# Designing a minibinder against a fructose-family PTS IIA component

This site posed a problem of mixed chemistry: aliphatic side chains that favor burial lay among lysines, an arginine and other polar groups that are costly to strip of water. The target was a bacterial PTS system IIA component of the Fru family, and the binder was a 93-residue miniprotein. All structures and effects on binding came from computation, not measurement.

Target sequence: MKISEILTEDFVVVGLDVSTKEDAINALVDIIAKSDKVKNANKVREAVFEREKIMTTGVGKGFAVPHGKTDAVTDIVAAFAVTKKPIDYESLDGEPVRLIFLIVGRDNMVGPHIKLLSRVSKLMNDNDFREKLLNAKTPREVVELFKTEEERYLG

Starting binder: DFFDKKFELMKKHSKDKDLVKKAEKAFNKNRPKILKEIREELDDSDDGDDVVYVITLPFKDPNYEEVDLIVVVKREDGDGFDPQILLYLVRRR

Here is the predicted structure of the unmutated complex.
């Protein structure tokens, strides 16, 4: 399952105006709640915050990958944001975050969910790719950056 | 090493430190094999490409049936690397 198959420009925000980790996650949940695949946004919110509470998904280098599993979605849904300003995400390396990729799936989709998290994590480890995302001006640019980079590195 | 530093940070930031300690213990039990496999994958990679390695840990926990580590590493000059580690948790029932 590819990032380009899941992430469309309707679920991308460039310049998300939030100040806290909690507000960032809530904003991304609200974005995916627009999808027909989301049956109950509050249950999605619960699942994501419950997972985040155990261990930060701010893995370092200015990027975070909040995620959750719930039967309140019918399929994997994703959203991505470039925040307007750096936010304190309690990241493992102590650096603020501007790049946030939310992934929510069903309980029975463990394999596909891990694969998507792995693909996102690999792309986000590239300094040049993160800089391109930070400099993107539109959701369309972001989607094209993910598509091109995924095709180049991952197939 | 870099993994020790990452596990210390994970324990510092976790609301469930016992979970992270169990994950660290499972990782360390398999550390020589894991590092060898990561090194071999990095040696097969040209041009400094990142490697993604997923580790399913043997795990006994009342709340979780599976803990996976998603590990992203890049070859640094010399023999160093700075791994990115994400816990993926599979909850029981």
């Amino acid at each position: 399952m590819k990032i380009s198959e899941i992430l469309t420009e309707d679920f991308v925000v460039v310049g998300l105006d939030v100040s806290t980790k909690e507000d960032a996650i809530n904003a991304l949940v609200d974005i995916i709640a627009k999808s027909d695949k989301v049956k109950n946004a509050n249950k999605v919110r619960e699942a994501v915050f419950e997972r985040e509470k155990i261990m930060t998904t701010g893995v370092g280098k200015g990027f975070a990958v909040p995620h959750g599993k719930t039967d309140a979605v019918t399929d994997i849904v994703a959203a991505f944001a470039v925040t307007k300003k750096p936010i304190d995400y309690e990241s493992l390396d102590g650096e603020p975050v501007r790049l946030i990729f939310l992934i929510v799936g069903r309980d029975n989709m463990v394999g596909p969910h891990i694969k998507l998290l792995s693909r996102v994590s690999k792309l986000m480890n590239d300094n040049d790719f993160r800089e391109k995302l930070l400099n993107a001006k539109t959701p369309r640019e972001v989607v094209e950056l993910f598509k091109t980079e995924e095709e180049r590195y991952l197939g | 090493d870099f993994f020790d530093k990452k596990f210390e940070l994970m324990k510092k930031h976790s609301k469930d430190k016992d979970l992270v300690k169990k994950a660290e213990k499972a990782f360390n039990k398999n550390r020589p094999k894991i590092l060898k496999e990561i090194r071999e994958e990095l040696d097969d990679s040209d041009d400094g490409d990142d490697v993604v390695y997923v580790i399913t840990l043997p795990f006994k926990d009342p709340n979780y049936e599976e803990v996976d580590l998603i590990v992203v590493v890049k070859r640094e000059d010399g023999d160093g690397f700075d791994p990115q580690i994400l816990l993926y948790l599979v909850r029981r029932r």

The starting model set the binder's first helix and the following loop against target Ile54, Met55 and Leu92, while its three strands reached across to the target helix bearing Ile114, Leu117 and Lys122. Each design changed the incumbent, meaning the best binder so far, and was compared with it.

## 1. L86N and L89D

With L86N and L89D introduced, the prediction was much looser binding. Both changes lay in the binder's third strand. Leu86 had nestled among target Thr57, Val59, Val65, His67 and Leu117, while Leu89 had met target Arg51 and Ile54 and hydrogen-bonded to Lys69 through its backbone. No reliable complex emerged. Polar groups probably suited these greasy contacts poorly, though neither change was tested alone.

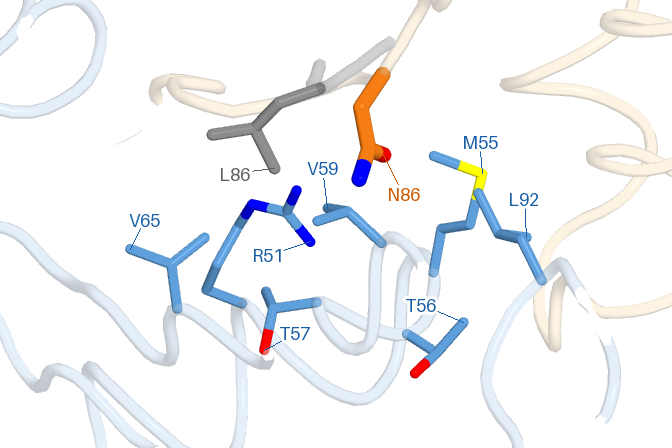
L86N near target Val59 and Val65, with the old side chain gray, the new one orange and target residues blue. These views use one predicted model apiece and draw its polar contacts as dashes; the text follows the consensus of the predictions, so the two can differ.

## 2. S14Q, V54I and I70L

When the binder carried S14Q, V54I and I70L, its predicted affinity fell steeply. The binder's loop residue Ser14 had hydrogen-bonded to the backbone of target Ile54. Binder Val54 and Ile70, in the first and second strands, had both covered target Ile114, with Ile70 also reaching Leu117 and Ser118. The variant could not be placed with confidence. Either the longer glutamine or the reshaped hydrophobic pair might have spoiled the fit.

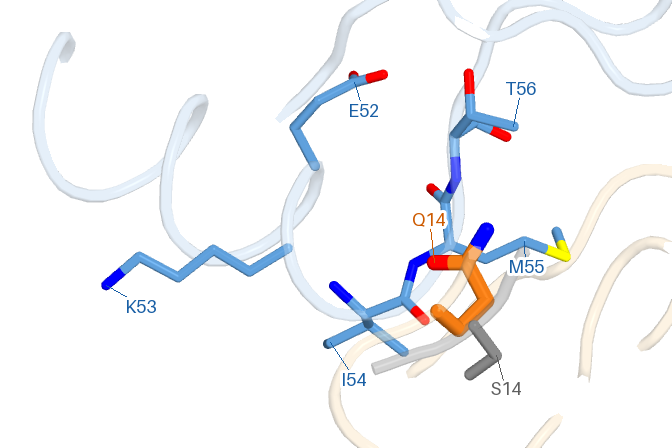
S14Q beside target Lys53, Ile54 and Met55.

## 3. K15G

As modelled, K15G was essentially a non-event for binding. The binder's loop lysine had rested against target Lys53 and formed a main-chain hydrogen bond with Ile54. Glycine bonded to the main chain of Lys53 instead, and peripheral contacts came and went. The lysine side chain appeared dispensable, and the starting binder remained the incumbent.

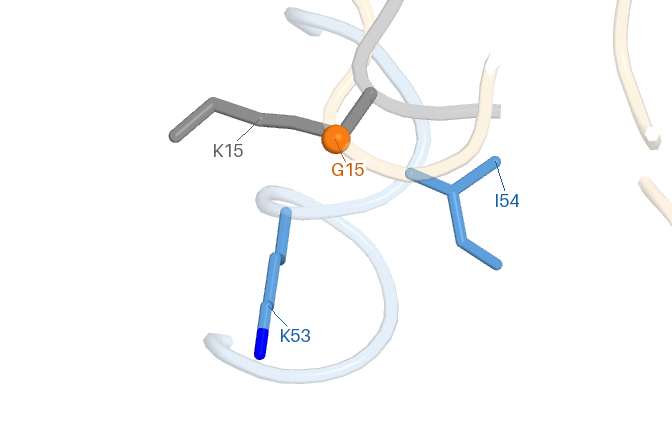
K15G beside target Lys53 and Ile54.

## 4. D49N and Y88F

D49N and Y88F were evaluated together, and the computed call was favorable. In a binder loop, Asn49 grazed target Tyr153, where aspartate had found no lasting partner. In the third strand, Tyr88 had lain against target His67, Ile114 and Leu117 and hydrogen-bonded to His113. Phe88 sat elsewhere, against target Met55, with its backbone bonded to Arg51.

That had been binder Leu87's role, so the strand seemed to have slid by one residue, with Leu89 now reaching target Ile114. Losing the tyrosine hydroxyl may have allowed the slide, but the two changes were not separated. This design became the incumbent.

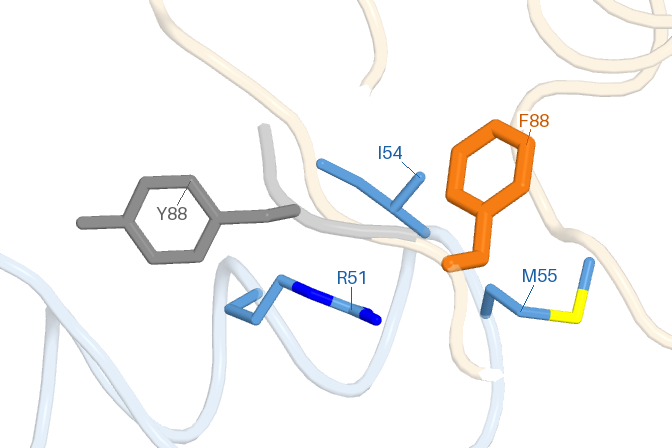
Y88F near target Arg51, Ile54 and Met55, with the old binder laid onto the new pose.

## 5. Y64F and D82E

Introducing Y64F and D82E gave looser predicted binding. Phenylalanine kept the binder loop's contact with target Ile54, and third-strand position 82 had no persistent target partner as either acid. The contacts did not explain the loss.

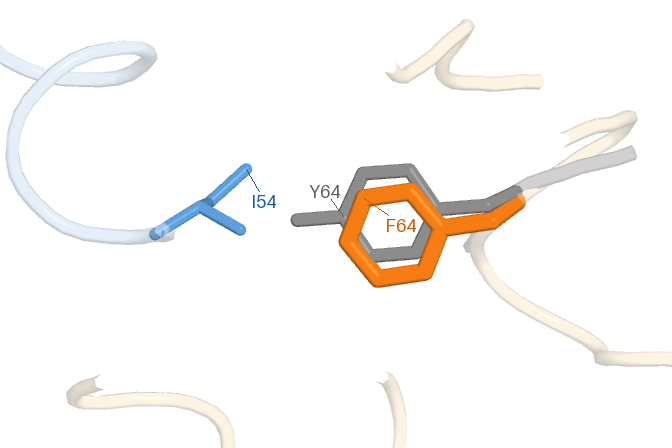
Y64F beside target Ile54.

## 6. E8A

With E8A in the binder, its expected affinity held about steady. Neither glutamate nor alanine at this first-helix position engaged the target consistently, and alanine suits helices, which may explain the tolerance. The change was not kept.

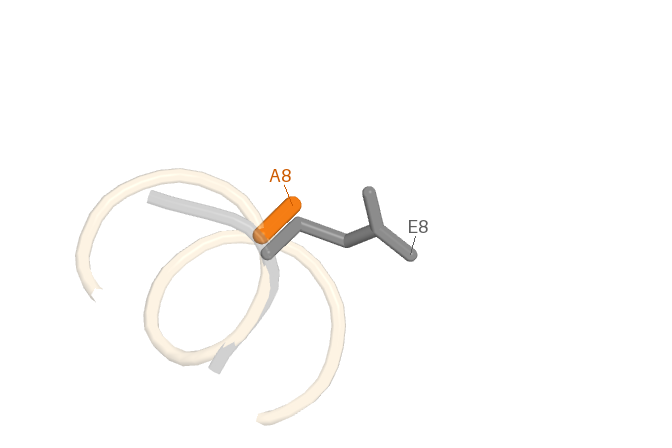
E8A, with no target residue close enough to be drawn.

## 7. D82E

On its own, D82E was a predicted loss for binding. The position again stayed clear of the target, and the only new contact, from binder Leu19 to target Ile54, offered no explanation. An indirect effect on the binder's third strand was conceivable. The result suggested that D82E could account for the loss in design 5 without help from Y64F.

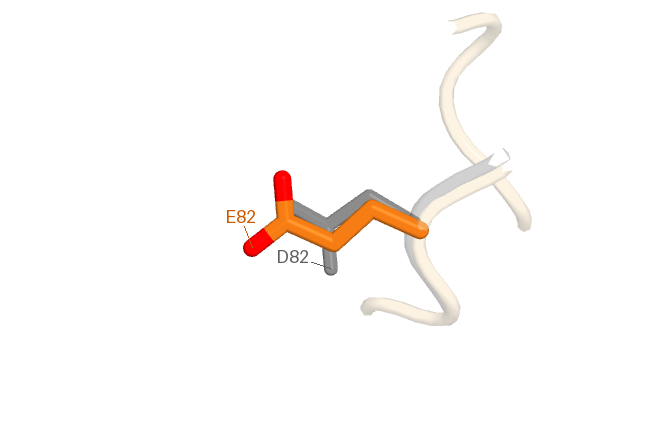
D82E, with no target residue within drawing range.

## 8. K15R, Q84L and F88W

For K15R, Q84L and F88W, the computed call was strongly unfavorable. Binder Lys15 had only brushed target Lys53 and Ile54. In the third strand, Gln84 had hydrogen-bonded to target Lys61, and Phe88 had covered Met55. No dependable pose was found. Leucine could not supply the glutamine's side-chain bond and tryptophan may have been too bulky, but the blame could not be divided.

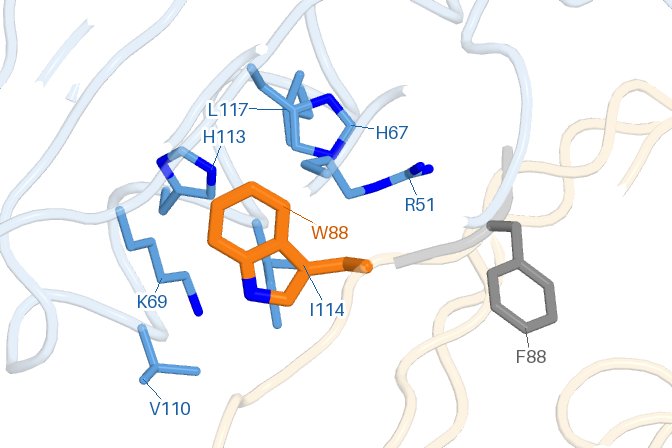
F88W near target Arg51, His67 and Ile114, with the variant laid onto the earlier design's pose.

## 9. K15Q and Q84E

Once K15Q and Q84E were introduced, modelled binding loosened. Locally, both looked reasonable: binder Gln15 leaned on target Lys53 and bonded to its main chain, while Glu84 turned the hydrogen bond with target Lys61 into a salt bridge and gained a bond to Asn125. However, binder Leu89 lost target Ile114. The new polar contacts perhaps repaid too little of their desolvation cost to offset that hydrophobic loss.

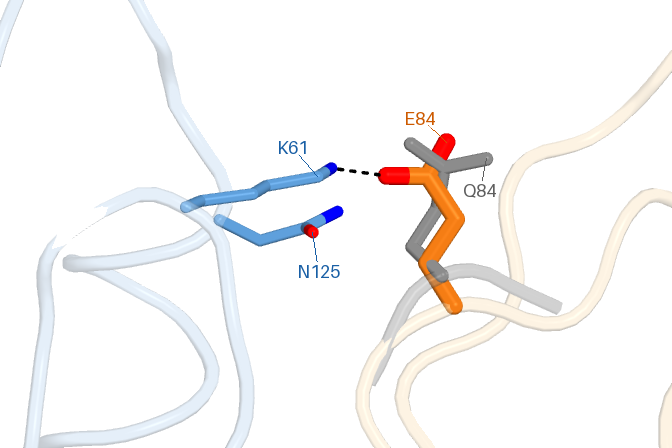
Q84E beside target Lys61 and Asn125.

## 10. D50W

When the binder carried D50W, its computed affinity dropped sharply. Asp50, in the loop before the first strand, had hydrogen-bonded to target Asn125 and, through its backbone, to Lys122. Tryptophan kept the backbone bond but merely lay against Asn125, and binder Leu89 lost target Ile114. A small acid apparently suited this polar, lysine-bearing edge better than a large ring.

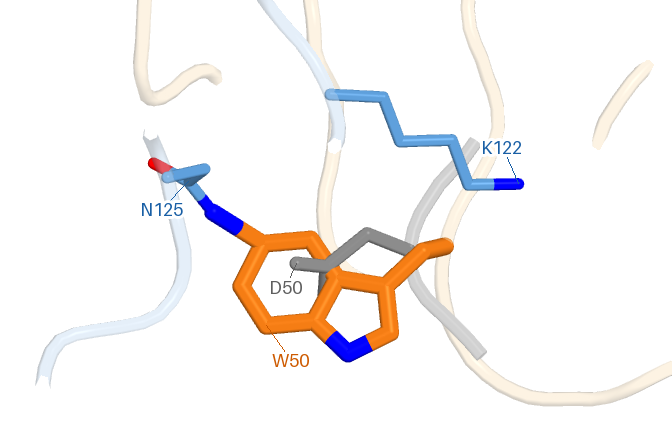
D50W beside target Lys122 and Asn125.

## 11. K74R

By prediction, K74R made little difference to binding. The binder's second-strand lysine had only skimmed target Asn125. Arginine hydrogen-bonded to that residue's backbone but also brought its positive charge near target Lys61, and the effects may have cancelled. The incumbent from design 4 stood.

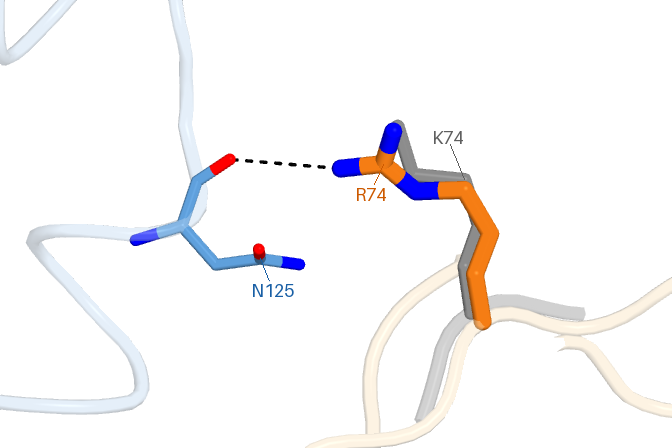
K74R beside target Asn125.

## 12. I70F, L87H and L89E

I70F, L87H and L89E were assessed together, and the predicted effect was highly unfavorable. Binder Leu87 had touched target Val59, Val65 and Leu117, of which histidine retained only Val59. Binder Glu89 gained a salt bridge to target Arg51 and a hydrogen bond to His67 but gave up Ile114. In the second strand, Phe70 traded target Ser118 for Ile114, which binder Val54 lost. As in design 1, polar replacements for third-strand leucines accompanied a large loss, although the phenylalanine might have contributed.

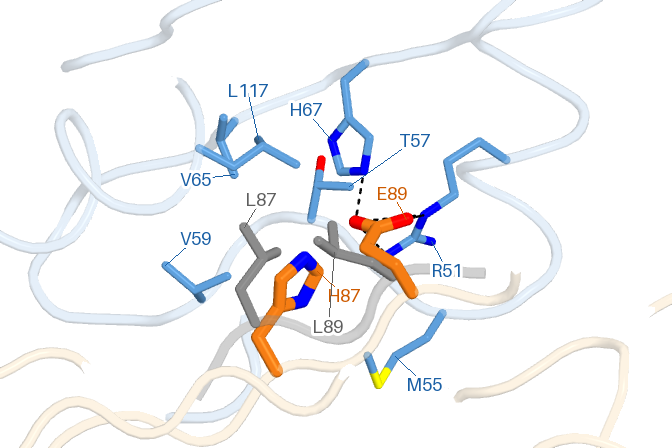
L87H and L89E among target Arg51, Val59, Val65, His67 and Leu117.

## 13. L9D, K15I and F88W

With L9D, K15I and F88W introduced, the model pointed to far looser binding and gave no trustworthy complex. Aspartate put a charge where the binder's first helix had met target Leu92, isoleucine added branching to the loop near target Lys53, and tryptophan enlarged the ring beside target Met55. F88W had also featured in design 8, making it a suspect, but it was never isolated.

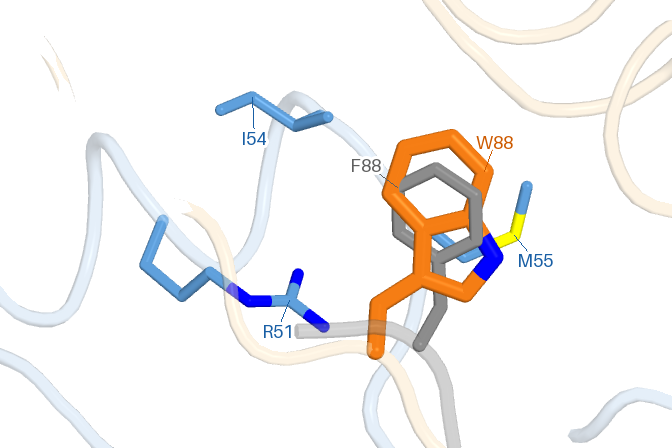
F88W near target Arg51, Ile54 and Met55.

## 14. D68Q

When the binder carried D68Q, its predicted affinity rose. This second-strand position made only glancing contact with target Ile114 before and after, while binder His13 newly reached target Glu90. Removing a charge beside a hydrophobic patch plausibly eased burial, though the contacts alone said little. This design became the incumbent.

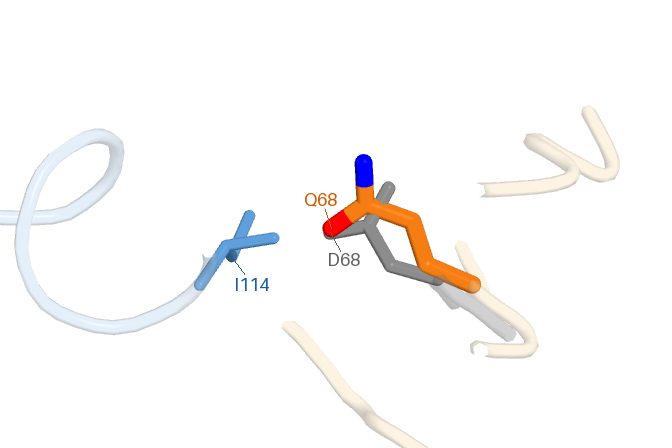
D68Q beside target Ile114.

## 15. K6Q, K15G and E76V

Together, K6Q, K15G and E76V were a computed gain for binding. The binder's main chain at position 15 had been bonding to that of target Lys53, and with glycine it bonded to Ile54 as well. In the first helix, Gln6 grazed target Leu92 much as lysine had, and His13 regained contact with Leu92. Binder loop position 76 remained unengaged.

Glycine's flexibility may have helped the backbones pair, but K15G alone had been neutral in design 3, so it could not take the credit. All three changes passed into the new incumbent.

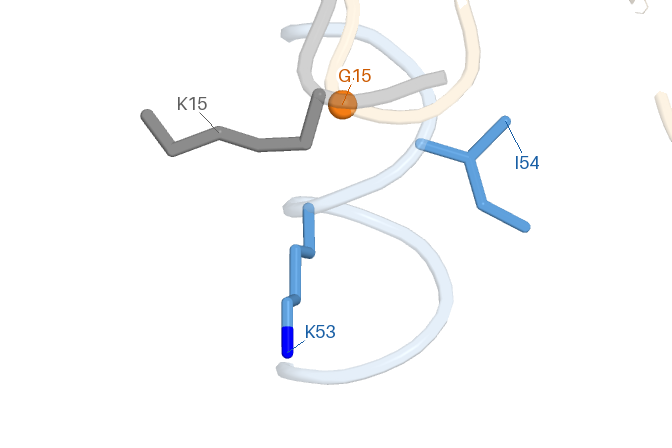
K15G next to target Lys53 and Ile54.

## 16. D82E and L89P

For D82E and L89P, the modelled verdict was strongly unfavorable, and the binder's placement became uncertain. Proline replaced the binder leucine lying against target Ile114 and, lacking a backbone NH, probably distorted the third strand. D82E had already lowered predicted binding alone, so the cost may have been shared.

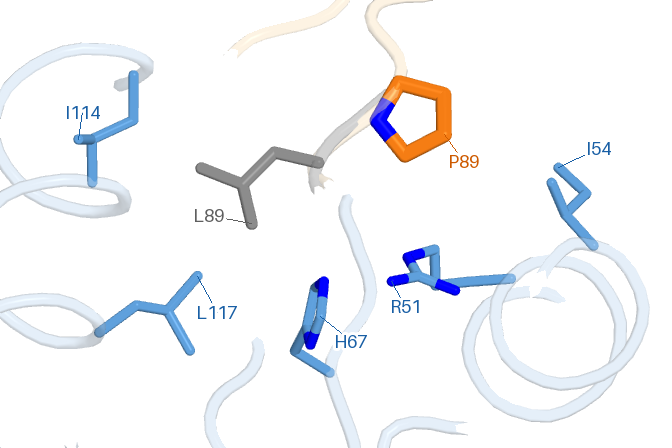
L89P near target His67, Ile114 and Leu117, with the variant laid onto the earlier design's pose.

## 17. V90I

Introducing V90I loosened predicted binding. The larger third-strand side chain kept target Ile54 and reached Arg51, and binder Leu89 gained target Leu117. However, binder Phe88 lost target Met55, and binder His13 lost target Leu92. The extra methylene seemed to nudge the binder away from those contacts.

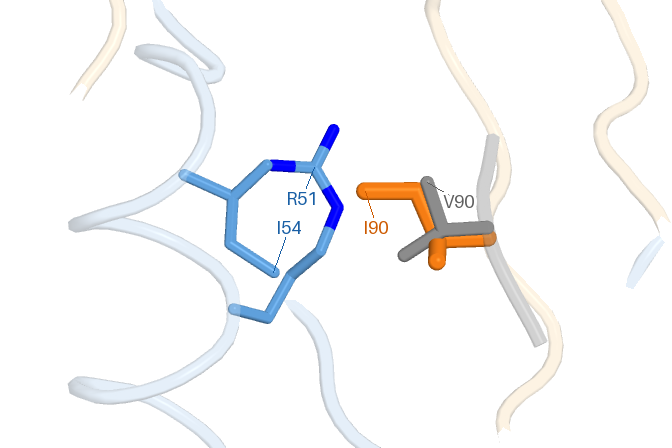
V90I beside target Arg51 and Ile54.

## 18. S14M and D50H

With S14M and D50H in the binder, its expected affinity fell heavily. Binder His50 preserved the hydrogen bonds to target Lys122 and Asn125, though without aspartate's negative charge. Binder Met14 lost serine's bond to the backbone of target Ile54, and Gly15 lost its main-chain pairing, with Asp16 bonding to Ile54 instead. The disturbed loop was a plausible cause, but design 10 had also shown position 50 to be sensitive.

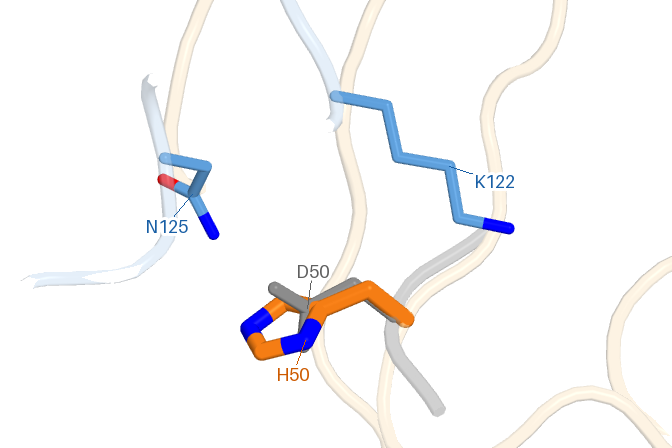
D50H beside target Lys122 and Asn125.

## The final binder

Design 15 was the best overall, carrying K6Q, K15G, D49N, D68Q, E76V and Y88F. Its predicted binding was far better than that of the start, and its interface was modelled with confidence.

Final sequence: DFFDKQFELMKKHSGDKDLVKKAEKAFNKNRPKILKEIREELDDSDDGNDVVYVITLPFKDPNYEEVQLIVVVKRVDGDGFDPQILLFLVRRR

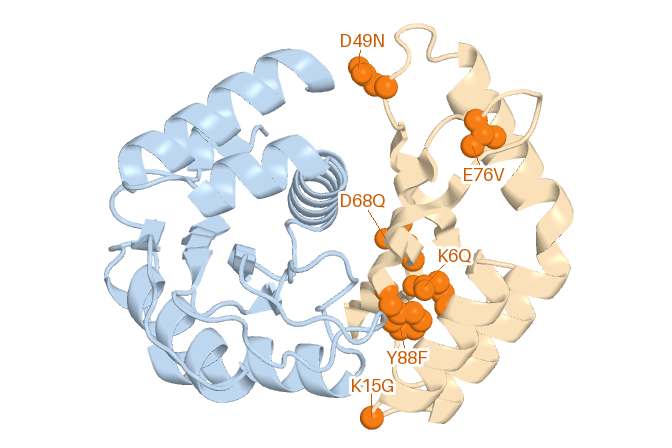
The whole final complex, with the target pale blue, the binder pale orange and side chains that differ from the start as orange spheres.

## What this target wanted

The predictions favored a hydrophobic third strand: binder Leu87 against target Val59, Val65 and Leu117, Phe88 against Met55, Leu89 against Ile114, and a compact Val90 against Ile54. Binder Val54, Ile70 and Val72 extended this aliphatic cover along the target helix, while Leu9 and Met10 met target Leu92.

Around the rim, they favored modest polar side chains and backbone pairing. Binder Ser14 and Gly15 bonded to the main chain of the target's Lys53–Ile54 segment, Asp50 to target Lys122 and Asn125, and Gln84 to target Lys61. Beside target Ile114, neutral glutamine at binder position 68 was preferred to aspartate.

Among single changes, the predictions disfavored tryptophan at binder position 50, isoleucine at 90 and glutamate at 82. From combined changes only, they also argued against polar residues or proline in place of the third-strand leucines, tryptophan at 88 and longer side chains at 14. Designs that gained a salt bridge while losing hydrophobic contact were consistently predicted to bind less well.